The starting design is an antibody Fv modeled against a FeoA family protein from Desulfovibrionaceae, with its CDR-H3 and VL loops resting on the target's strands and an adjoining loop.

Target: MSLHKTLSSVGSGQTAFVIAIDADNKAKIRLESMGIIPGIEVDVLNNASGPLIVSVGEGRIMVERRVAKRVLVA

Starting design: VH: QVQLVQSGAEVKKPGASVKVSCKAFGYTFTDYNMHWVRQAPGQGLEWVGWIKPNSGDTNYAQKFQGRVTMTRDTSISTAYMELSRLRSDDTAVYYCARLGRRGVWLDIWGQGTMVTVSS VL: DIQMTQSPSSVSASVGDRVTIACRASESVYSILNWYQQRPGKAPQLLIYAASHLQSGVPSRFSGSGSGTDFTLTINSLQPEDFATYYCQQAYSEPWTFGGGTKLEIK

This is the structural model for those sequences.
């Protein structure tokens, strides 16, 4: 089984394809309500030392790094 | 209303080619990739490939490499699929289907085009 | 290529019944699994995407579950319009592949 990186490791200006969310139900529901679901692309606008800023469709979303580590991407 | 309208049924002899059209209505044609899926009579669904209307880039299932060509005319919001060197087992309904925005699911389907290959 | 196996190939049921349809992938597709409904003589229609998300306009009696290799479509309280063929489809790896279909027939 190949290991996949998480959203937290995707550099600023890069796109990530969400393949799974490995989080508790509360966090998973929150992410999905903001449009972060398996099968979509997200653009990482900012990934430095703090929370990630990502673009999903036309919306911009702040994702805490702890939570981004639970979003499996390709 | 968002819809995909395909060209009419075709009857072809083995060795011929067929070109199916798929006209998009109600959305920005170049914003969504177009997939083609076929279904032989009484059988399941088989993925043929996709085209990106904005760039013209394509990707085909290996089974169809060398026989299928997907093109588009963005001025009339129309995608095309051409299949050459037809044989009887190419008899199927051919569907165009739109890829959902930024996702990997086919959210709008054309009505299908029956292509019958017989001598 | 990732092979998708559906079971059963057909099921006979009555209006009001609960039906479950299974779909198994030959290798993990994570949650990148879609379900389509095809009524007789019609094009397929998207029913469920990302394993468990209902497409707009799909009644809540439909639900999807699973991840990895094993997936289930459940229809609670069958209605006359639900008698159709159902296909699962993985979109994790090209070529995209469909299950063989499950035909749901009126008893």
């Amino acid at each position: 089984m190949s290991l996949h990186k998480t959203l937290s490791s995707v550099g600023s200006g890069q796109t990530a394809f969400v393949i799974a969310i490995d989080a508790d139900n509360k966090a998973k529901i929150r992410l999905e309500s903001m449009g972060i679901i398996p099968g979509i692309e997200v653009d990482v606008l900012n990934n430095a030392s703090g929370p990630l800023i990502v673009s999903v469709g036309e919306g911009r979303i702040m994702v805490e790094r702890r939570v981004a580590k639970r979003v499996l991407v390709a | 209303q968002v819809q995909l309208v395909q060209s009419g049924a075709e009857v072809k002899k083995p060795g011929a080619s067929v070109k199916v059209s798929c006209k998009a209505f109600g959305y920005t044609f170049t914003d969504y990739n177009m997939h083609w899926v076929r279904q032989a009579p009484g059988q399941g669904l088989e993925w043929v490939g996709w085209i990106k209307p904005n760039s013209g880039d394509t990707n085909y299932a290996q089974k169809f490499q060398g026989r299928v060509t997907m093109t588009r005319d963005t001025s009339i919001s129309t995608a095309y699929m051409e299949l050459s060197r037809l044989r009887s087992d190419d008899t199927a309904v051919y569907y165009c289907a739109r890829l959902g925005r930024r996702g990997v699911w086919l959210d709008i389907w054309g009505q299908g085009t029956m292509v019958t290959v017989s001598s | 290529d990732i092979q998708m196996t559906q079971s059963p190939s057909s099921v006979s049921a009555s209006v009001g019944d609960r039906v479950t349809i299974a779909c198994r992938a030959s290798e993990s597709v994570y949650s990148i699994l879609n379900w389509y409904q095809q009524r007789p003589g019609k094009a397929p229609q998207l029913l469920i995407y990302a394993a468990s998300h209902l497409q707009s306009g799909v009644p809540s009696r439909f639900s999807g579950s699973g991840s990895g290799t094993d997936f289930t479509l459940t229809i609670n309280s069958l209605q006359p319009e639900d008698f159709a063929t159902y296909y699962c489809q993985q979109a994790y790896s090209e070529p995209w592949t469909f299950g063989g279909g499950t035909k749901l027939e009126i008893k």

All structures and binding effects here are computed estimates, untested by experiment. Numbering is sequential along each chain, and binder positions are marked VH or VL. Each variant is built on and compared with the working design, the best so far.

In CDR-H3, VH Arg102 hydrogen-bonds to the backbone of target Glu41 and forms a salt bridge with Asp43. VH Val104 lies against target Phe17 and Gly39, and VH Trp105 against Gly39 and Ile40. In CDR-L1, VL Tyr30 covers target His4, Ile19, Ala20 and Leu72, while VL Ser31 and Ile32 meet Ile19 and Pro38. VL Tyr92 also contacts target Ile19. VL Tyr49, Ala50 and His53 sit along target Ile37, Pro38 and the helical Glu32.

What does VL Ser31Ile do?

Prediction: It is strongly damaging. The serine shares a backbone hydrogen bond with target Ile19 and rests against Pro38. The variant cannot be placed reliably, but a branch so near the main chain may crowd this close approach.

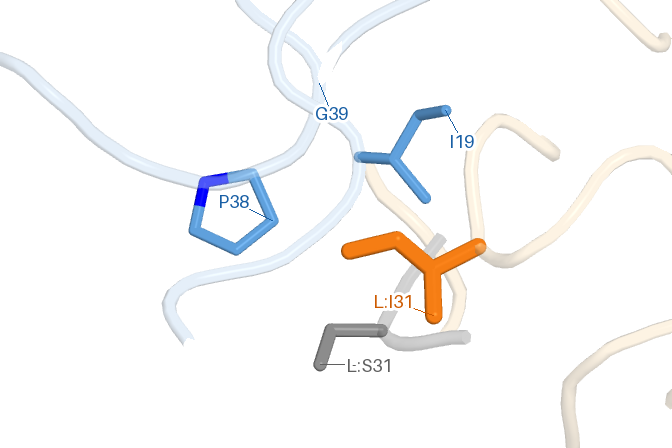
VL Ser31Ile is shown with the old side chain gray, the new one orange, and target Ile19, Pro38 and Gly39 blue. Here and below, any dashes link polar atoms that lie close in one sampled model; the text counts only contacts that most of the models share.

How does VH Arg102Tyr + VL Ile32Thr + VL Tyr49Arg compare?

Prediction: It ranks worse, and its binding geometry is uncertain. Tyrosine cannot reproduce the salt bridge to target Asp43, and the VL substitutions put more polar groups where the binder meets nonpolar Ile19, Pro38 and Ile37. Any of these could contribute.

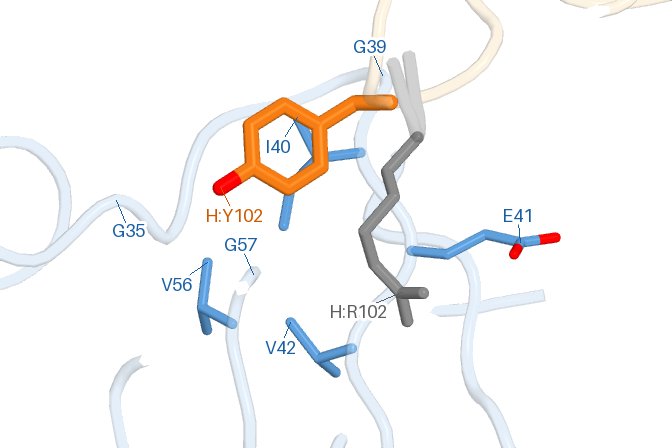
VH Arg102Tyr is overlaid on the earlier pose near target Ile40, Glu41 and Val42.

What follows from VH Arg102Ser + VH Gly103Lys?

Prediction: The pair is computed to be unfavorable. It moves a positive charge from the position that pairs with target Asp43 to one that only grazes Gly39 and Ile40. Lysine may be unable to take over that pairing, though no dependable model settles this.

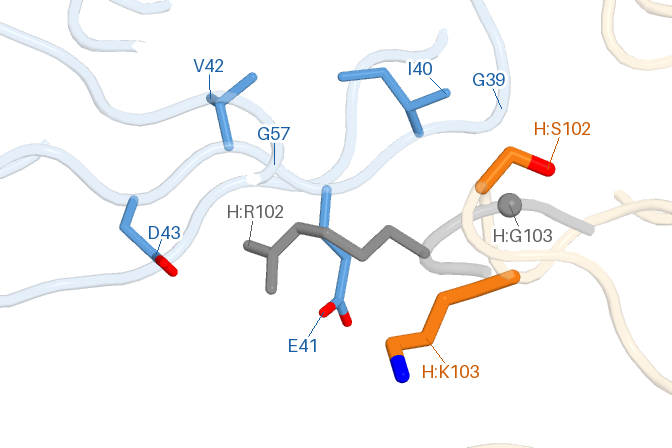
VH Arg102Ser + VH Gly103Lys is superimposed on the earlier pose by target Gly39, Glu41 and Asp43.

How does VH Arg102Tyr + VH Gly103Ile + VL Tyr49Glu fare?

Prediction: It ranks far worse and yields no trustworthy placement. The charge facing target Asp43 disappears, CDR-H3 loses a flexible glycine, and an acid replaces the framework ring beside target Ile37. Their separate costs are unknown.

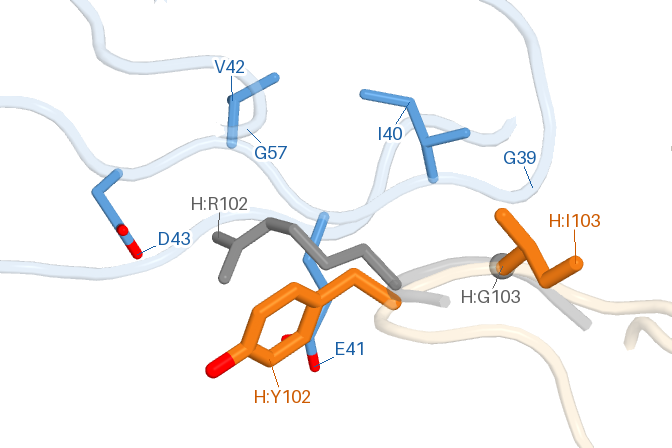
VH Arg102Tyr + VH Gly103Ile is overlaid on the earlier pose near target Gly39, Ile40 and Asp43.

What is the effect of VH Val104Pro?

Prediction: The computed effect is strongly negative. Valine lies against target Phe17 and Gly39. Proline restricts the backbone and removes its amide hydrogen, which might disturb the loop's fit, although its contacts remain unresolved.

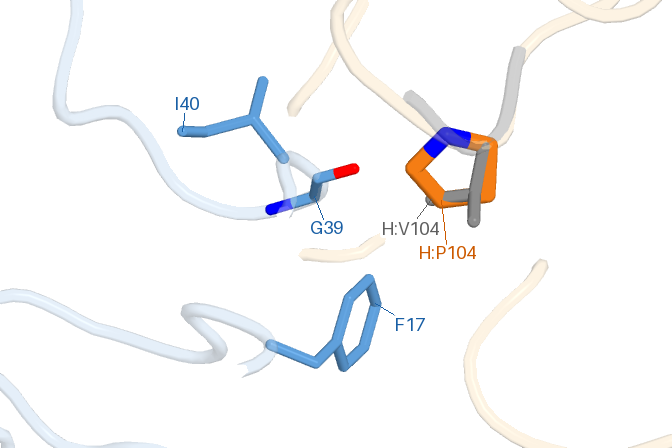
VH Val104Pro is set onto the earlier pose beside target Phe17, Gly39 and Ile40.

Where does VL Ser31Trp rank?

Prediction: It ranks worse, without a reliable structure. An indole may be hard to accommodate where serine approaches target Ile19 and Pro38. Size cannot be the whole explanation, since the smaller isoleucine does more harm.

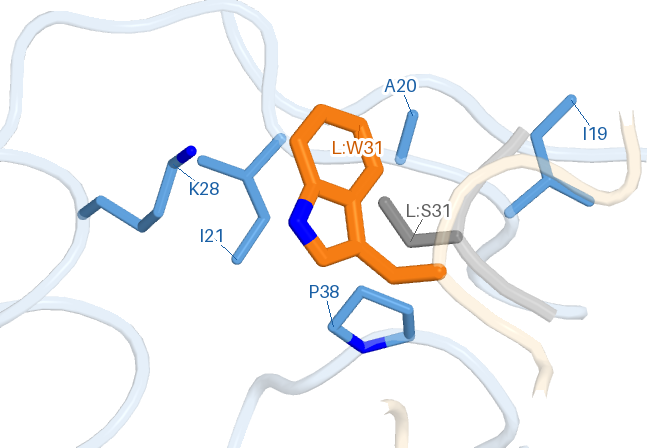
VL Ser31Trp appears with target Ile19, Ala20, Lys28 and Pro38.

What does VL Tyr92His do?

Prediction: It is expected to destabilize the complex. This CDR-L3 tyrosine rests on target Ile19, and the more polar histidine may be a poorer partner for that hydrocarbon side chain. Where the histidine sits is uncertain.

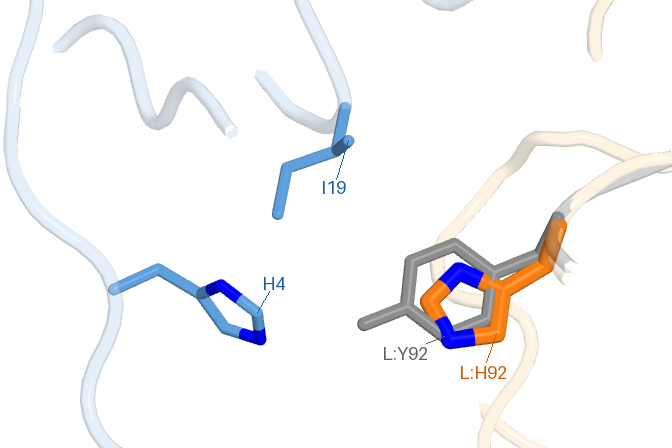
VL Tyr92His is overlaid on the earlier pose beside target His4 and Ile19.

What happens with VH Val104Thr + VL Ile32Val?

Prediction: The pair is expected to stabilize the complex and becomes the working design. Threonine keeps valine's branched shape and its contacts with target Phe17 and Gly39, and now both its backbone and its hydroxyl hydrogen-bond to the Gly39 backbone. The shorter VL Val32 retains target Ile19 and trades Pro38 for Phe17 and Gly39. The added bonds, the shifted packing or both may account for the gain.

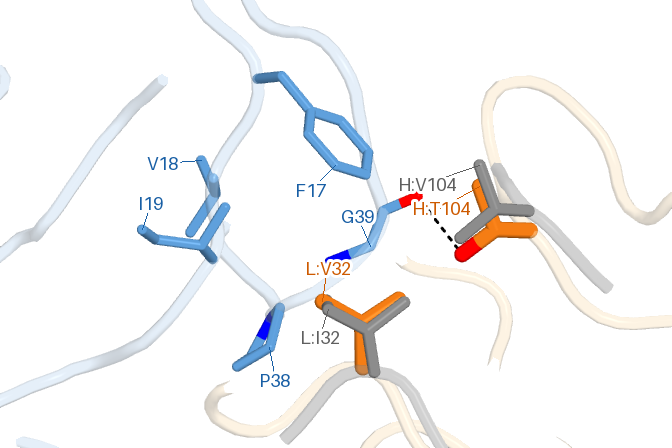
VL Ile32Val + VH Val104Thr is shown with target Phe17, Ile19, Pro38 and Gly39.

How does VH Gly103Thr + VL Tyr30Pro + VL Tyr92Leu compare?

Prediction: It ranks far better, and all three substitutions are carried forward. Their own contacts do not explain why. VH Thr103 only brushes target Gly39 and Ile40, as glycine does. VL Pro30 keeps target Ile19 but gives up His4 and Ala20, and VL Leu92 scarcely reaches Phe17 and Ile19. However, the unchanged VH Arg102 now lies against target Glu41 and forms a salt bridge with it. The neighboring threonine might steady the loop in that arrangement, but no variant isolates its effect.

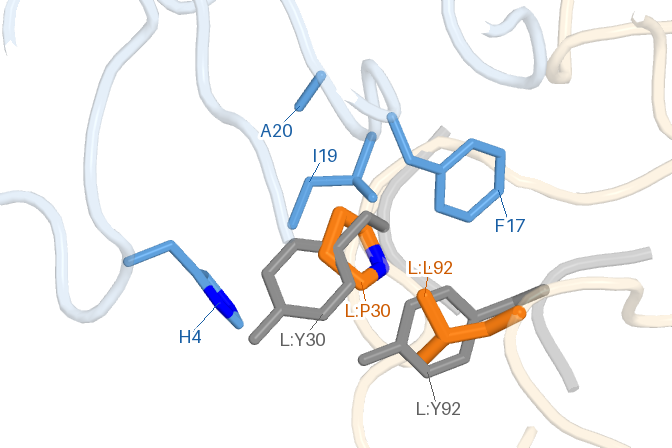
VL Tyr30Pro + VL Tyr92Leu appears with target His4, Phe17, Ile19 and Ala20.

What is the effect of VL Pro30Tyr?

Prediction: The return to tyrosine is computed to be favorable and enters the working design. Where proline meets only target Ile19, the aromatic ring spans Ile19, Ala20 and Leu72. This wider nonpolar coverage plausibly outweighs a contact lost between VL His53 and target Ile37. It also suggests that the preceding variant gains despite its proline.

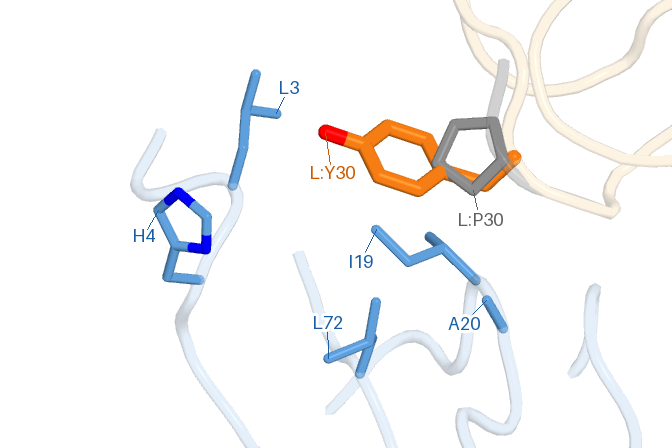
VL Pro30Tyr is shown beside target Ile19, Ala20 and Leu72.

Where does VH Arg102Ser + VH Thr104Arg + VL Leu92Tyr rank?

Prediction: It ranks far worse. VH Ser102 keeps the backbone bond to target Glu41 but loses the packing and both salt bridges. VH Arg104 likewise keeps its backbone bond to target Gly39 but lacks the hydroxyl bond, and VL Val32 loses touch with Gly39. VL Tyr92 rests on target Ile19, as leucine does in the working design, and adds a hydrogen bond to His4. That addition apparently cannot offset the side-chain interactions lost in CDR-H3.

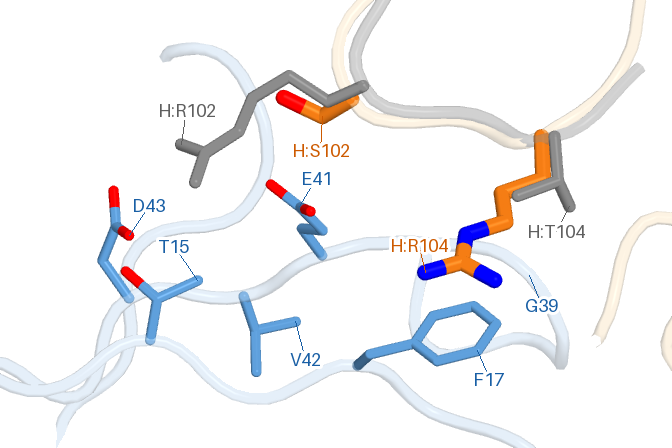
VH Arg102Ser + VH Thr104Arg is drawn with target Phe17, Gly39, Glu41 and Asp43.

What follows from VH Thr104Val + VL Tyr30Arg + VL Val32Pro?

Prediction: The combination is expected to be severely damaging, and its placement is unresolved. It removes the hydroxyl that bonds to target Gly39, brings a charge to the nonpolar patch around target Ala20 and Leu72, and constrains the CDR-L1 backbone. Each is a plausible cost.

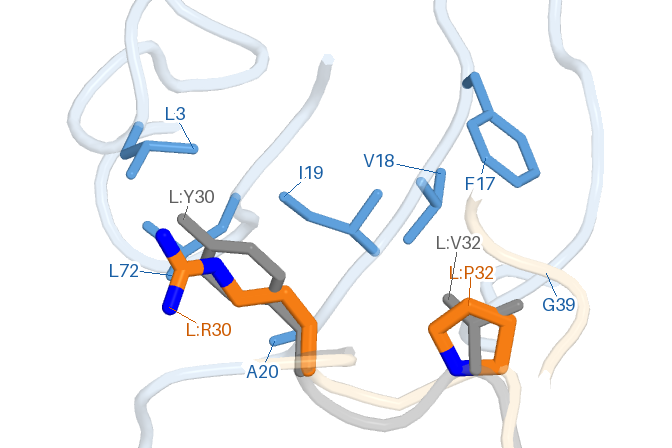
VL Tyr30Arg + VL Val32Pro is superimposed on the earlier pose near target Phe17, Ile19, Ala20 and Leu72.

How does VH Thr103Asn + VL Ala91Leu fare?

Prediction: The computed effect is strongly negative. The contacts offer little explanation, since VH Thr103 merely skims target Gly39 and Ile40, VL Ala91 hardly meets Phe17, and the variant has no dependable structure. Altered loop shape or crowding by leucine is possible.

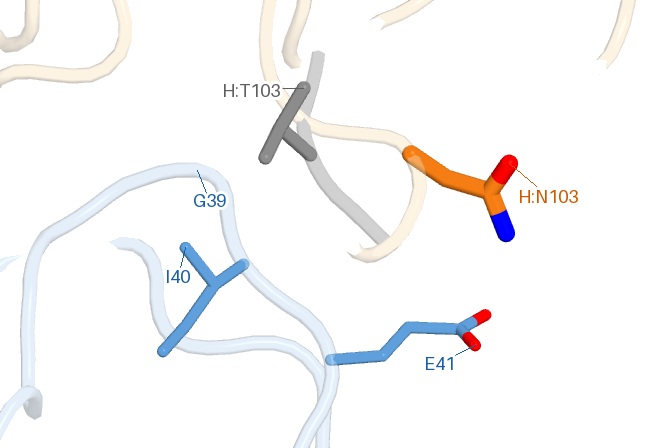
VH Thr103Asn is set onto the earlier pose by target Gly39, Ile40 and Glu41.

What happens with VH Arg101Tyr + VL Ser31Arg?

Prediction: The pair ranks worse, for reasons the contacts do not reveal. VH Tyr101 reaches target Gly57, whereas the arginine it replaces has no steady partner. VL Arg31 preserves serine's interactions with target Ile19 and Pro38, and VL Tyr49 regains Ile37. A variant can thus touch more of the target and still rank lower.

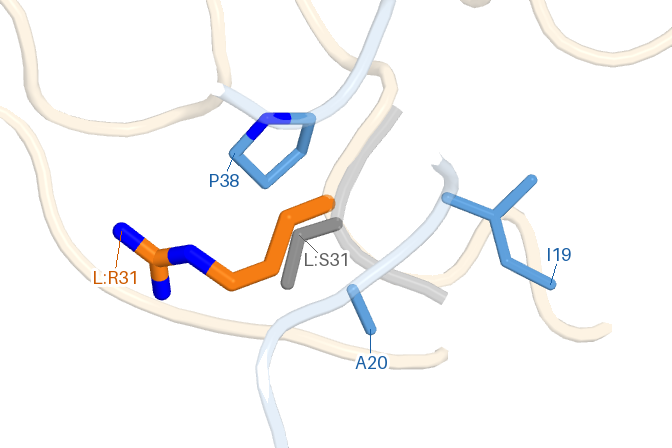
VL Ser31Arg appears beside target Ile19, Ala20 and Pro38.

What does VH Asn33Glu + VH Arg102Gly + VL Ser31Asp do?

Prediction: It is expected to destabilize the complex greatly. Glycine cannot bridge to target Glu41 and Asp43, and aspartate puts a charge at the position beside Ile19 and Pro38. VH Asn33, in CDR-H1, has no consistent target contact to lose. The shift toward negative charge may suit the target's acidic strand poorly, though the new geometry is uncertain.

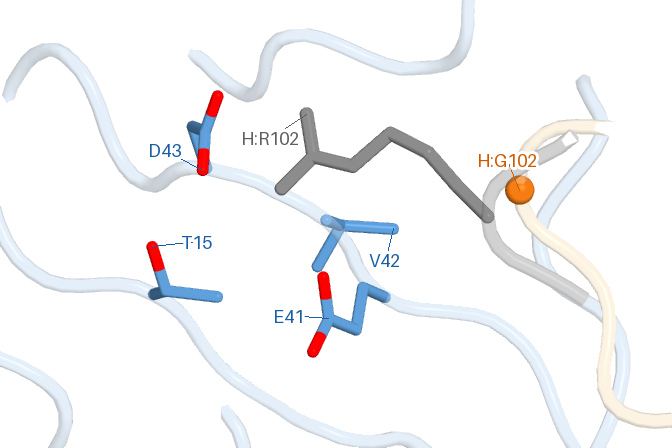
VH Arg102Gly is overlaid on the earlier pose near target Thr15, Glu41 and Asp43.

How does VH Arg102Ser + VL Ser31Tyr compare?

Prediction: It is computed to be highly unfavorable and cannot be positioned with confidence. Loss of the salt bridges to target Glu41 and Asp43 probably contributes, and so may a bulky ring where the binder's backbone pairs with target Ile19.

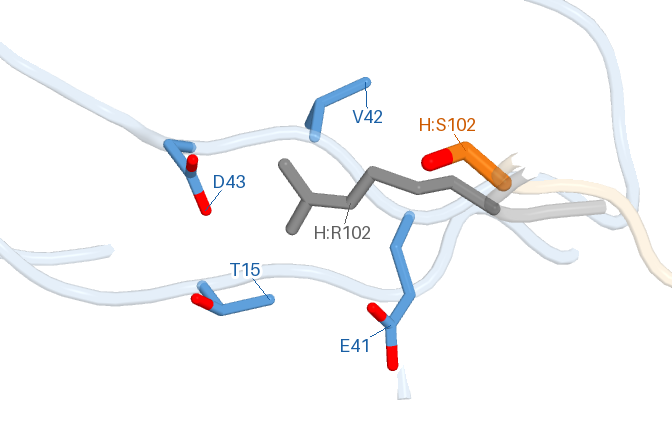
VH Arg102Ser is placed on the earlier pose beside target Glu41, Val42 and Asp43.

Where does VH Arg101Ser + VL Ser31Arg + VL Leu92Val rank?

Prediction: It ranks far worse. Neither residue at VH 101 steadily contacts the target, and VL Arg31 again keeps serine's contacts. The shorter VL Val92 loses target Ile19 and only grazes Phe17, while VL Tyr30 loses Ala20 and Leu72. Thinner coverage of this nonpolar patch may explain part of the drop.

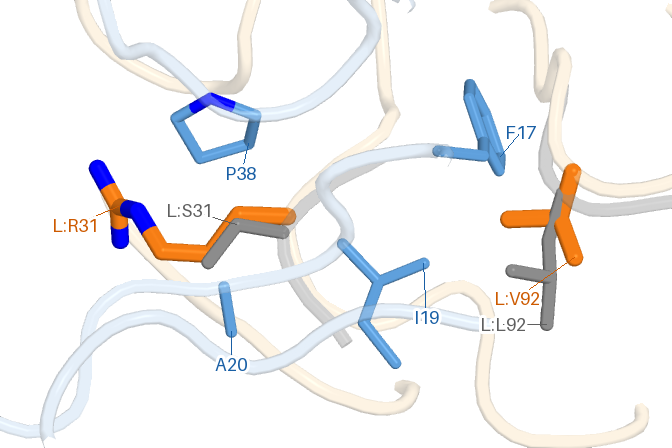
VL Ser31Arg + VL Leu92Val is shown with target Phe17, Ile19, Ala20 and Pro38.

The best design overall carries VH Gly103Thr + VH Val104Thr + VL Ile32Val + VL Tyr92Leu. It ranks far better than the start, and its interface is modeled with confidence.

Final design: VH: QVQLVQSGAEVKKPGASVKVSCKAFGYTFTDYNMHWVRQAPGQGLEWVGWIKPNSGDTNYAQKFQGRVTMTRDTSISTAYMELSRLRSDDTAVYYCARLGRRTTWLDIWGQGTMVTVSS VL: DIQMTQSPSSVSASVGDRVTIACRASESVYSVLNWYQQRPGKAPQLLIYAASHLQSGVPSRFSGSGSGTDFTLTINSLQPEDFATYYCQQALSEPWTFGGGTKLEIK

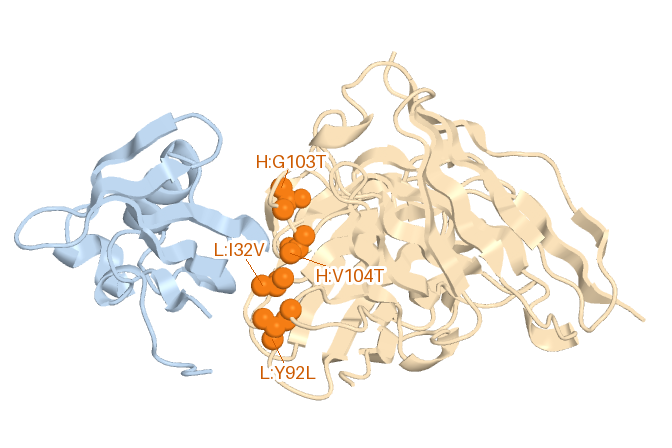
The final complex is shown with the target pale blue, the binder pale orange, and side chains that differ from the start as orange spheres.

Against this target, the predictions favor a binder that hydrogen-bonds to the strand backbone at Ile19, Gly39 and Glu41, through VL 31, VH 104 and VH 102 respectively. In CDR-H3, they favor arginine at VH 102 for target Glu41 and Asp43, and threonine at VH 103 and 104, the latter offering its hydroxyl to Gly39. Around target Phe17 and Ile19, they favor aromatic VL Tyr30, small VL Ser31, and aliphatic VL Val32 and Leu92. The four retained substitutions are supported only in combination. VH Trp105, VL Ala50 and VL His53 complete the interface but are never varied.

The predictions argue against removing the charge at VH 102, placing proline at VH 104, enlarging VL Ser31, or thinning the nonpolar cover over target Ile19, Ala20 and Leu72.